# Redesigning a nanobody against a Buchnera aphidicola nuclease

The surface this nanobody covers is a patch of strands, loops and one helix end near the N-terminus of a putative pre-16S rRNA nuclease from Buchnera aphidicola. It mixes hydrophobic and aromatic side chains with glutamine, threonine and histidine. All structures and outcomes here are computed, with binding judged by a model rather than by experiment.

Target sequence: MLILSFDFGTKNIGAAIGQNITYTAHALNSIKVIKGIPDWKKISYLIKYWMPKLIIVGYPLHMDGSKQKMTQKTIIFSKLLKKKYHIDVQLHDERLTTIEAKSILYTNGGYKKLKKKNIDSLSAALILESWFQKTKFKKI

Starting nanobody: QVQLVESGGGLVQAGGSLRLSCAASGFTHKILEMAWYRQAPGKEREWVAAIDFDYGNTKYADSVKGRFTISRDNAKNTVYLQMNSLKPEDTAVYYCYVFSRRHYWGQGTQVTVSA

Predicted starting complex, target first:
């Protein structure tokens, strides 16, 4: 199963692709946002190219759990994704696992140290890896 | 014309070592990851180890940590699985896996560990 993740922002949206065979995430090129409008042509291209069965969107909160300004915009973006593409969309709370995901990424991947191209998409990869860790530890 | 070529399988005594290799060729899209899976008779295919091609990060199944090492030759799109301290329960067909745009599987190489 392929999983696409987004880190929504007012100027850029970070993107990453992952899969539940090895539970790994890979940063993609970021998506521009111009005057509050995401580049939906680019998003549609990613959906056609990867054919993901699940989309994860980072759910931005302050460390105390309170909502940020970006939280409402992120919810709207998530609803538009589901409406446009008919793919399941999950919001993932990034507060509790973001520090851990960054630590894992730096510990194992210090090489090439945060490629210039995709600082925003590195955040999307961290969100997806955090989601994998939470899902992997759920007992079934 | 995508091609995955596994080699290095064989028969080995318990406690011994083997080194598997997988050469990937014919890919028109960037390879993002290569991995090893194994399947014992009557069991489902299980993940063994993976290596990320952007950053070189490695991951291992708990059953092989400390015994197996995955590595890559960047120039050749080739990965290796160094298998040390082999146990009879490591007996399986070992499959190469490539994630590029889609999932790609090799034909497998047999590893047999005798008591």
């Amino acid at each position: 199963m392929l999983i696409l993740s987004f880190d929504f922002g007012t100027k850029n949206i970070g993107a990453a692709i992952g899969q539940n065979i090895t539970y790994t995430a890979h940063a993609l090129n970021s998506i521009k946002v111009i005057k509050g409008i995401p580049d939906w042509k680019k998003i549609s291209y990613l959906i056609k190219y990867w054919m993901p069965k699940l989309i994860i969107v980072g759910y931005p909160l302050h460390m105390d759990g309170s909502k940020q300004k970006m939280t409402q915009k992120t919810i709207i973006f998530s609803k538009l994704l589901k409406k446009k593409y008919h793919i399941d969309v999950q919001l993932h709370d990034e507060r509790l696992t973001t520090i851990e995901a960054k630590s894992i990424l730096y510990t194992n991947g210090g090489y090439k140290k945060l490629k210039k191209k995709n600082i925003d998409s590195l955040s999307a990869a961290l969100i997806l890896e955090s989601w994998f860790q939470k899902t992997k530890f759920k007992k079934i | 014309q995508v091609q995955l070529v596994e080699s290095g399988g064989g028969l080995v005594q318990a406690g011994g070592s083997l080194r598997l290799s997988c050469a990937a060729s014919g890919f028109t899209h960037k390879i993002l990851e290569m991995a090893w899976y194994r399947q014992a008779p009557g069991k489902e295919r299980e993940w063994v180890a993976a290596i990320d091609f952007d950053y070189g990060n490695t991951k291992y199944a708990d059953s092989v940590k400390g015994r197996f090492t995955i590595s890559r030759d960047n120039a050749k799109n080739t990965v290796y699985l160094q298998m040390n301290s082999l146990k009879p329960e490591d007996t399986a067909v070992y499959y190469c896996y490539v994630f590029s745009r889609r999932h790609y599987w090799g034909q497998g190489t047999q590893v047999t560990v005798s008591a």

Numbering runs sequentially along each chain, without an antibody scheme. In the starting model, the binder's CDR1 reaches target T22, T24, H26, Y49 and W50, while CDR2 hydrogen-bonds to H26. CDR3 lies across target L2, Q19, I21, T22, H26, Y49 and W50, and the binder's framework residue Y37 holds target I21.

Each candidate is built on and compared with the best design so far, called the reference. Changes always refer to binder residues.

## H103Q

H103, in CDR3, rests against target Q19 and I21. Replacing it with glutamine is strongly favored by the calculation, and this candidate becomes the reference.

Q103 lies against target L2 instead. Its neighbors gain contacts too: binder Y97 meets Q19, F99 reaches G18, and R102 hydrogen-bonds to the backbone of target Y49. Trading a rigid ring for a flexible, neutral amide may let the whole loop settle more closely.

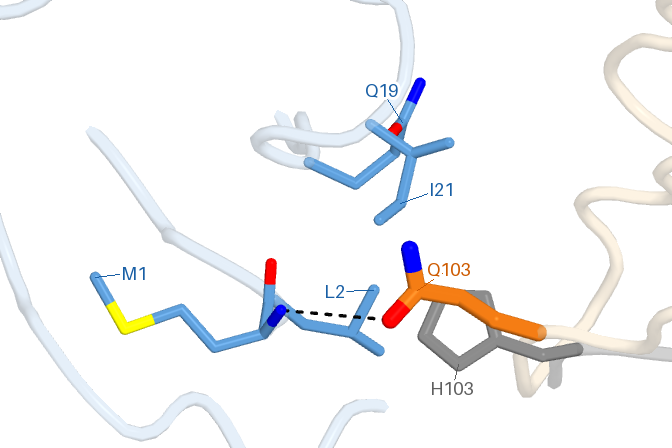
H103Q beside target M1, L2, Q19 and I21, with the old side chain in gray, the new one in orange and target residues in blue. Each close-up shows one of several predicted models, with close polar atoms joined by dashes; the text counts only contacts that most of the models share.

## S100L

S100, in CDR3, only grazes target W50. The calculation strongly disfavors leucine here.

The model finds no reliable placement for this candidate. A hydrophobic group near tryptophan sounds attractive, but serine may matter more for the shape of the loop. Its minimal contact does not explain the loss.

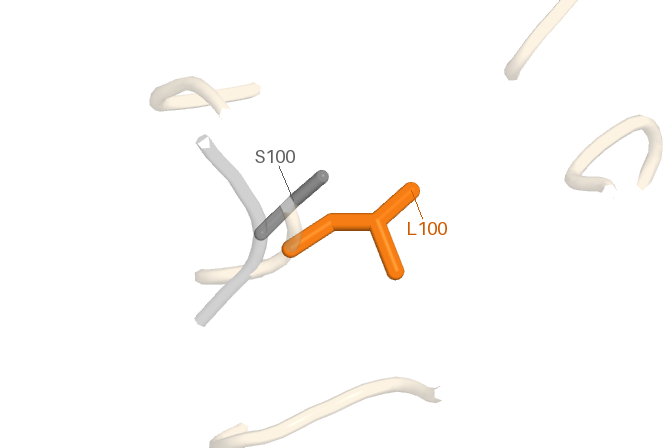
S100L, with no target residue close enough to be drawn.

## E33T/Y97K

E33, in CDR1, hydrogen-bonds to and lies against target T22, T24 and H26. Y97, in CDR3, hydrogen-bonds to target Q19 and covers Q19, I21 and T22. Together, these changes are heavily disfavored.

No dependable pose emerges. Threonine removes a carboxylate from a polar cluster, while lysine puts a charge where a ring covered isoleucine. Either could be responsible.

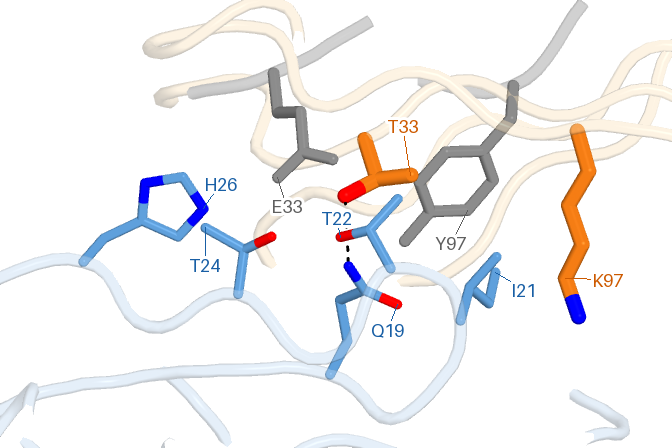
E33T/Y97K with target Q19, I21, T22, T24 and H26.

## F99I

F99, in CDR3, nestles among target L2, I17, G18, Q19, H26 and W50. Isoleucine is disfavored by a wide margin.

The complex can no longer be modelled with confidence. Hydrophobicity alone seems insufficient: a shorter, beta-branched side chain probably cannot fill the space that the flat ring occupies.

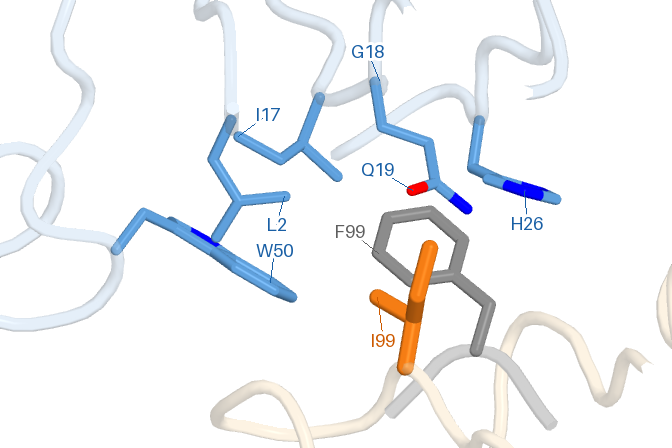
F99I among target L2, I17, G18, Q19, H26 and W50.

## Y55T/F99V

Y55, in CDR2, just brushes target K113, while F99 sits in the site described above. The calculation comes out strongly against this pair.

Again the placement is uncertain. Valine is smaller still than isoleucine, so losing the F99 ring is a plausible cause, although a contribution from Y55T cannot be excluded.

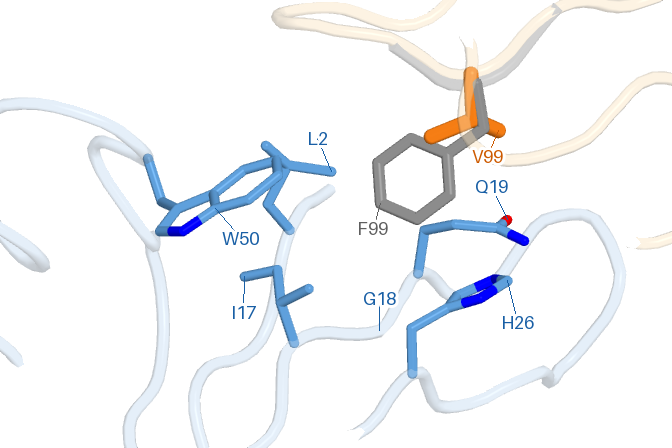
F99V, laid onto the reference pose, with target L2, I17, G18, Q19, H26 and W50.

## E33D/Y55H

These changes shorten the acidic side chain that bonds to target T22, T24 and H26, and replace the tyrosine at the edge of K113. The pair is favored by the calculation and is carried into the new reference.

D33 hydrogen-bonds to target Q19 and H26 and still lies against T24 and H26. H55 makes no consistent target contact. Binder A50 now meets T22, while D52 loses its bond to H26 and F99 leaves G18 and H26. The shorter carboxylate may suit this polar cluster, but neither change was tested alone, so the credit is shared.

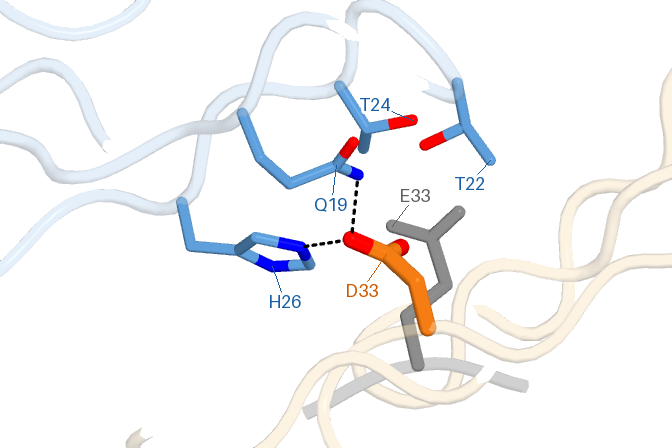
E33D with target Q19, T22, T24 and H26.

## A35H/D54P

A35, in CDR1, is in marginal contact with target T22. D54, in CDR2, hydrogen-bonds to target H26 in the current reference. This candidate is sharply disfavored.

H35 does reach T22, but P54 only skims H26. Binder Y37 shifts its packing from I21 to T22, A50 leaves T22, and F99 regains G18 and H26 while losing W50. The larger histidine may displace its neighbors, and proline removes a hydrogen-bonding group while constraining the backbone. Their effects cannot be separated.

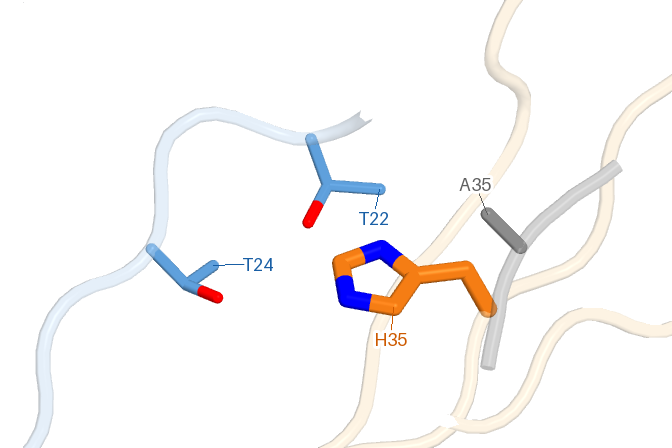
A35H with target T22 and T24.

## H55G/Q103E

H55 has no steady partner, whereas Q103 lies against target L2 and now hydrogen-bonds to the backbone of M1. The calculation strongly disfavors the combination.

It yields no trustworthy pose. Glutamate has nearly the shape of glutamine, but it is charged and lacks the amide's hydrogen-bond donor, which could matter beside the target backbone. Glycine might also loosen CDR2.

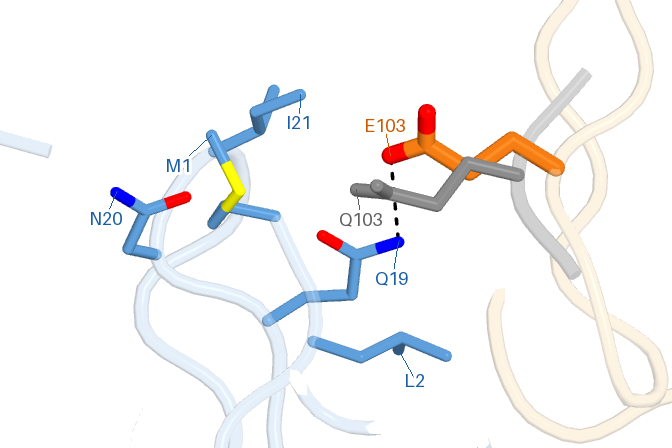
Q103E with target M1, L2, Q19, N20 and I21.

## Y97L

Y97 covers target Q19, I21 and T22 and hydrogen-bonds to Q19. On its own, leucine is heavily disfavored.

L97 retains only the contact with I21. Binder Q103 switches its hydrogen bond from the M1 backbone to Q19, and K59 bonds to the backbone of target Y23. Leucine apparently supplies part of tyrosine's hydrophobic role without its reach or polar tip.

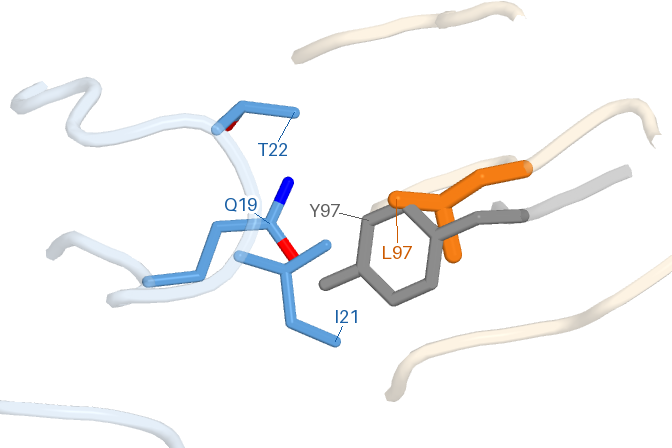
Y97L with target Q19, I21 and T22.

## R101P

R101, in CDR3, lies along target Y49 and hydrogen-bonds to its backbone at the helix end. Proline is strongly disfavored by the calculation.

The model cannot settle on a pose. Proline has neither arginine's long side chain nor any hydrogen-bond donor, and it may also bend the loop away from the helix.

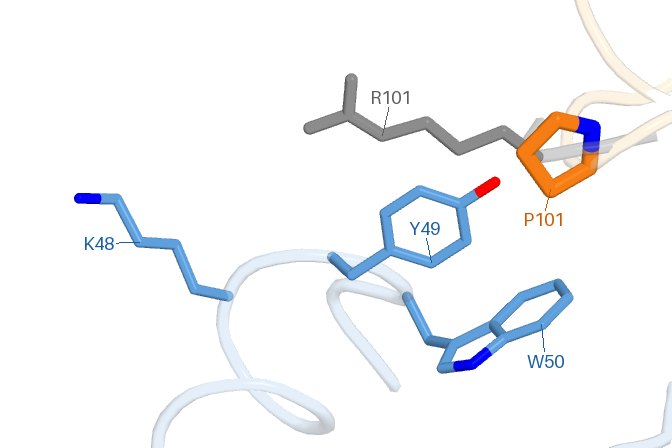
R101P with target K48, Y49 and W50.

## L32W

L32, in CDR1, touches target H26 and W50. The calculation favors tryptophan, and L32W joins the reference.

W32 keeps both partners and extends to target L28. The broad indole likely covers more of this aromatic and aliphatic surface than leucine can. As this is a single change, the predicted gain can be assigned to it.

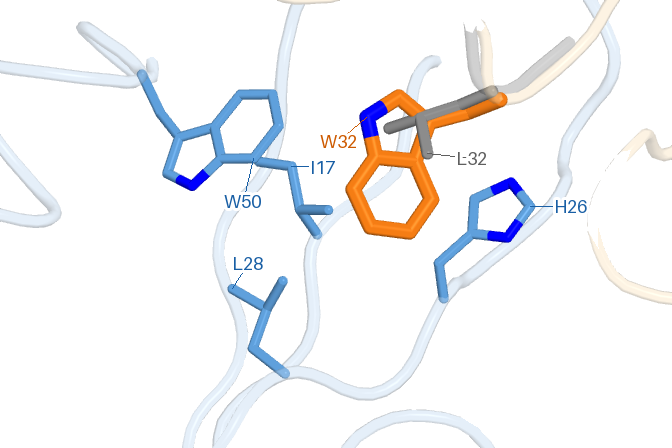
L32W with target I17, H26, L28 and W50.

## Y97D

Y97 still bonds to target Q19 and lies over Q19, I21 and T22. With aspartate in its place, the candidate is disfavored by a large margin.

D97 keeps the hydrogen bond but none of the packing. Elsewhere, binder H29 stops packing on Y49, Y37 loses its bond to the I21 backbone, and A50 leaves T22. New contacts from binder D33 to target T24, and from W47 and K59 to target Y23, do not compensate. Taken with Y97L, this suggests that the site needs both the hydrophobic cover and the polar group.

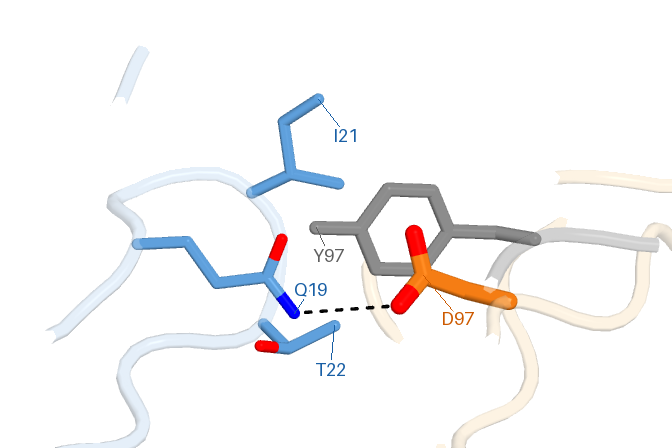
Y97D with target Q19, I21 and T22.

## H29F/Y97W

H29, in CDR1, hydrogen-bonds to and rests on target Y49, while Y97 spans Q19, I21 and T22. The calculation weighs heavily against this double change.

No convincing complex results. Phenylalanine cannot make histidine's side-chain hydrogen bond, and tryptophan is bulkier than tyrosine and lacks its hydroxyl. Keeping both positions aromatic is not enough, though either change could be at fault.

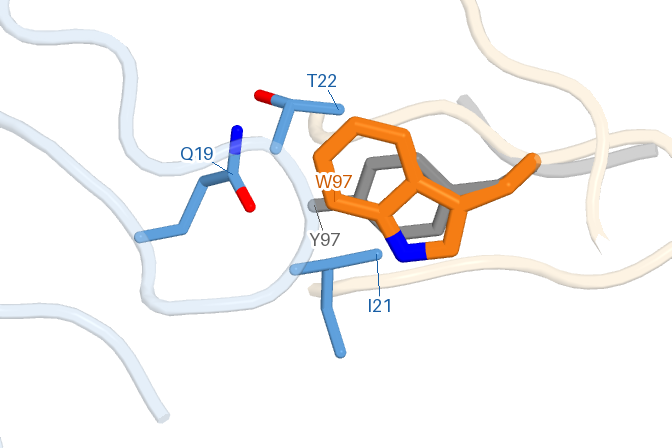
Y97W, laid onto the reference pose, with target Q19, I21 and T22.

## D52P/S100G

D52, in CDR2, now makes only glancing contact with target T24 and H26, as S100 does with W50. The pair is strongly disfavored.

The nanobody's position becomes uncertain, which such light contacts do not explain. Proline restricts a backbone and glycine frees it, so altered loop shapes are a possible cause.

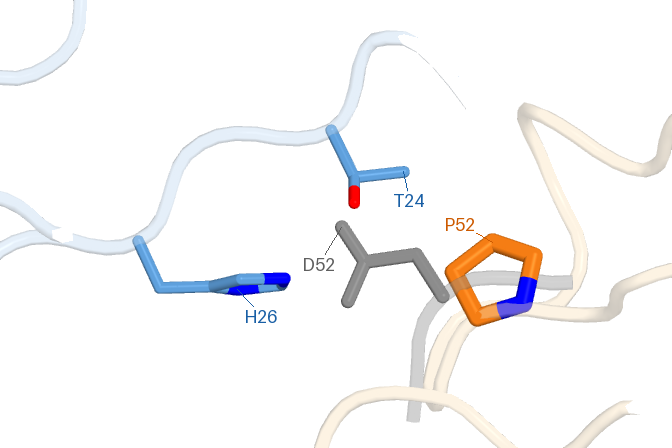
D52P with target T24 and H26.

## D33A/S100Q

D33 hydrogen-bonds to target Q19 and H26 and lies against T24 and H26, while S100 sits at the fringe of W50. These changes, too, are heavily disfavored by the calculation.

There is no reliable pose to inspect. Alanine cannot maintain the carboxylate's bonds, but every other replacement of S100 also came with a large loss, so the blame remains unassigned.

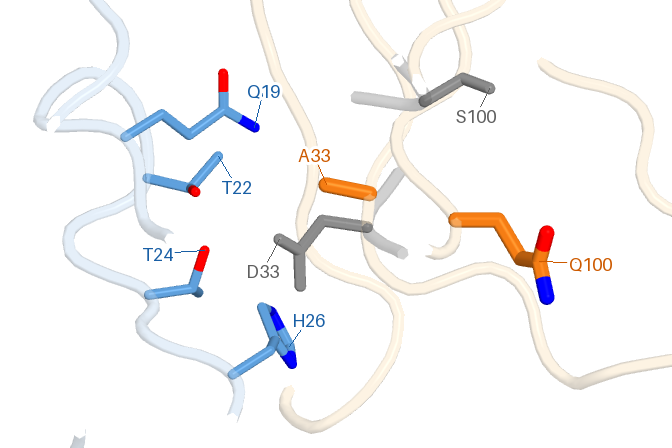
D33A/S100Q with target Q19, T22, T24 and H26.

## The resulting design

The best design carries L32W/E33D/Y55H/H103Q. The calculation strongly favors it over the starting nanobody, and its interface is predicted with confidence.

Final sequence: QVQLVESGGGLVQAGGSLRLSCAASGFTHKIWDMAWYRQAPGKEREWVAAIDFDHGNTKYADSVKGRFTISRDNAKNTVYLQMNSLKPEDTAVYYCYVFSRRQYWGQGTQVTVSA

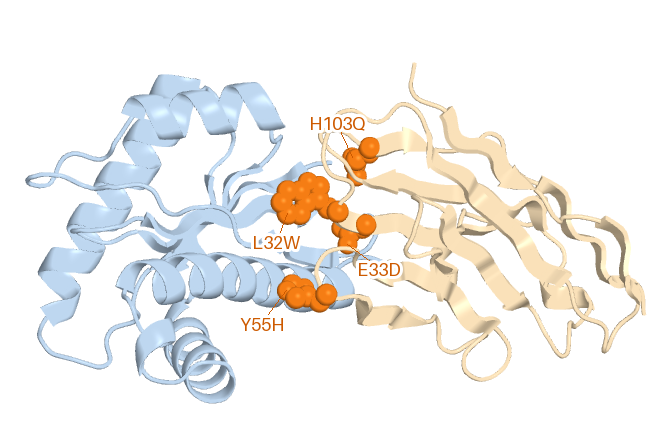
The whole final complex, with the target in pale blue, the binder in pale orange and side chains that differ from the start as orange spheres.

## What this target wants from a binder

The predictions favor aromatic side chains with distinct jobs: tryptophan at binder position 32 over target H26, L28 and W50, phenylalanine at 99 against L2, Q19 and W50, and tyrosine at 97 both covering I21 and bonding to Q19.

Around these, they favor well-placed polar groups. Glutamine suits position 103, beside target M1 and L2, and arginine at 101 bonds to the Y49 backbone. An acid at 33 appears to suit the cluster around H26, although that evidence comes only from paired changes.

Other modelled supports are binder H29 on target Y49, Y37 and W105 on I21, A50 on T22, D54 on H26, and R102 along Y49, W50 and M51. None was tested individually.

The predictions argue against smaller aliphatic residues at 97 or 99, charge at 97, and replacing S100, however little it touches. Every candidate that introduced proline or glycine into a loop was also disfavored, though mostly alongside another change.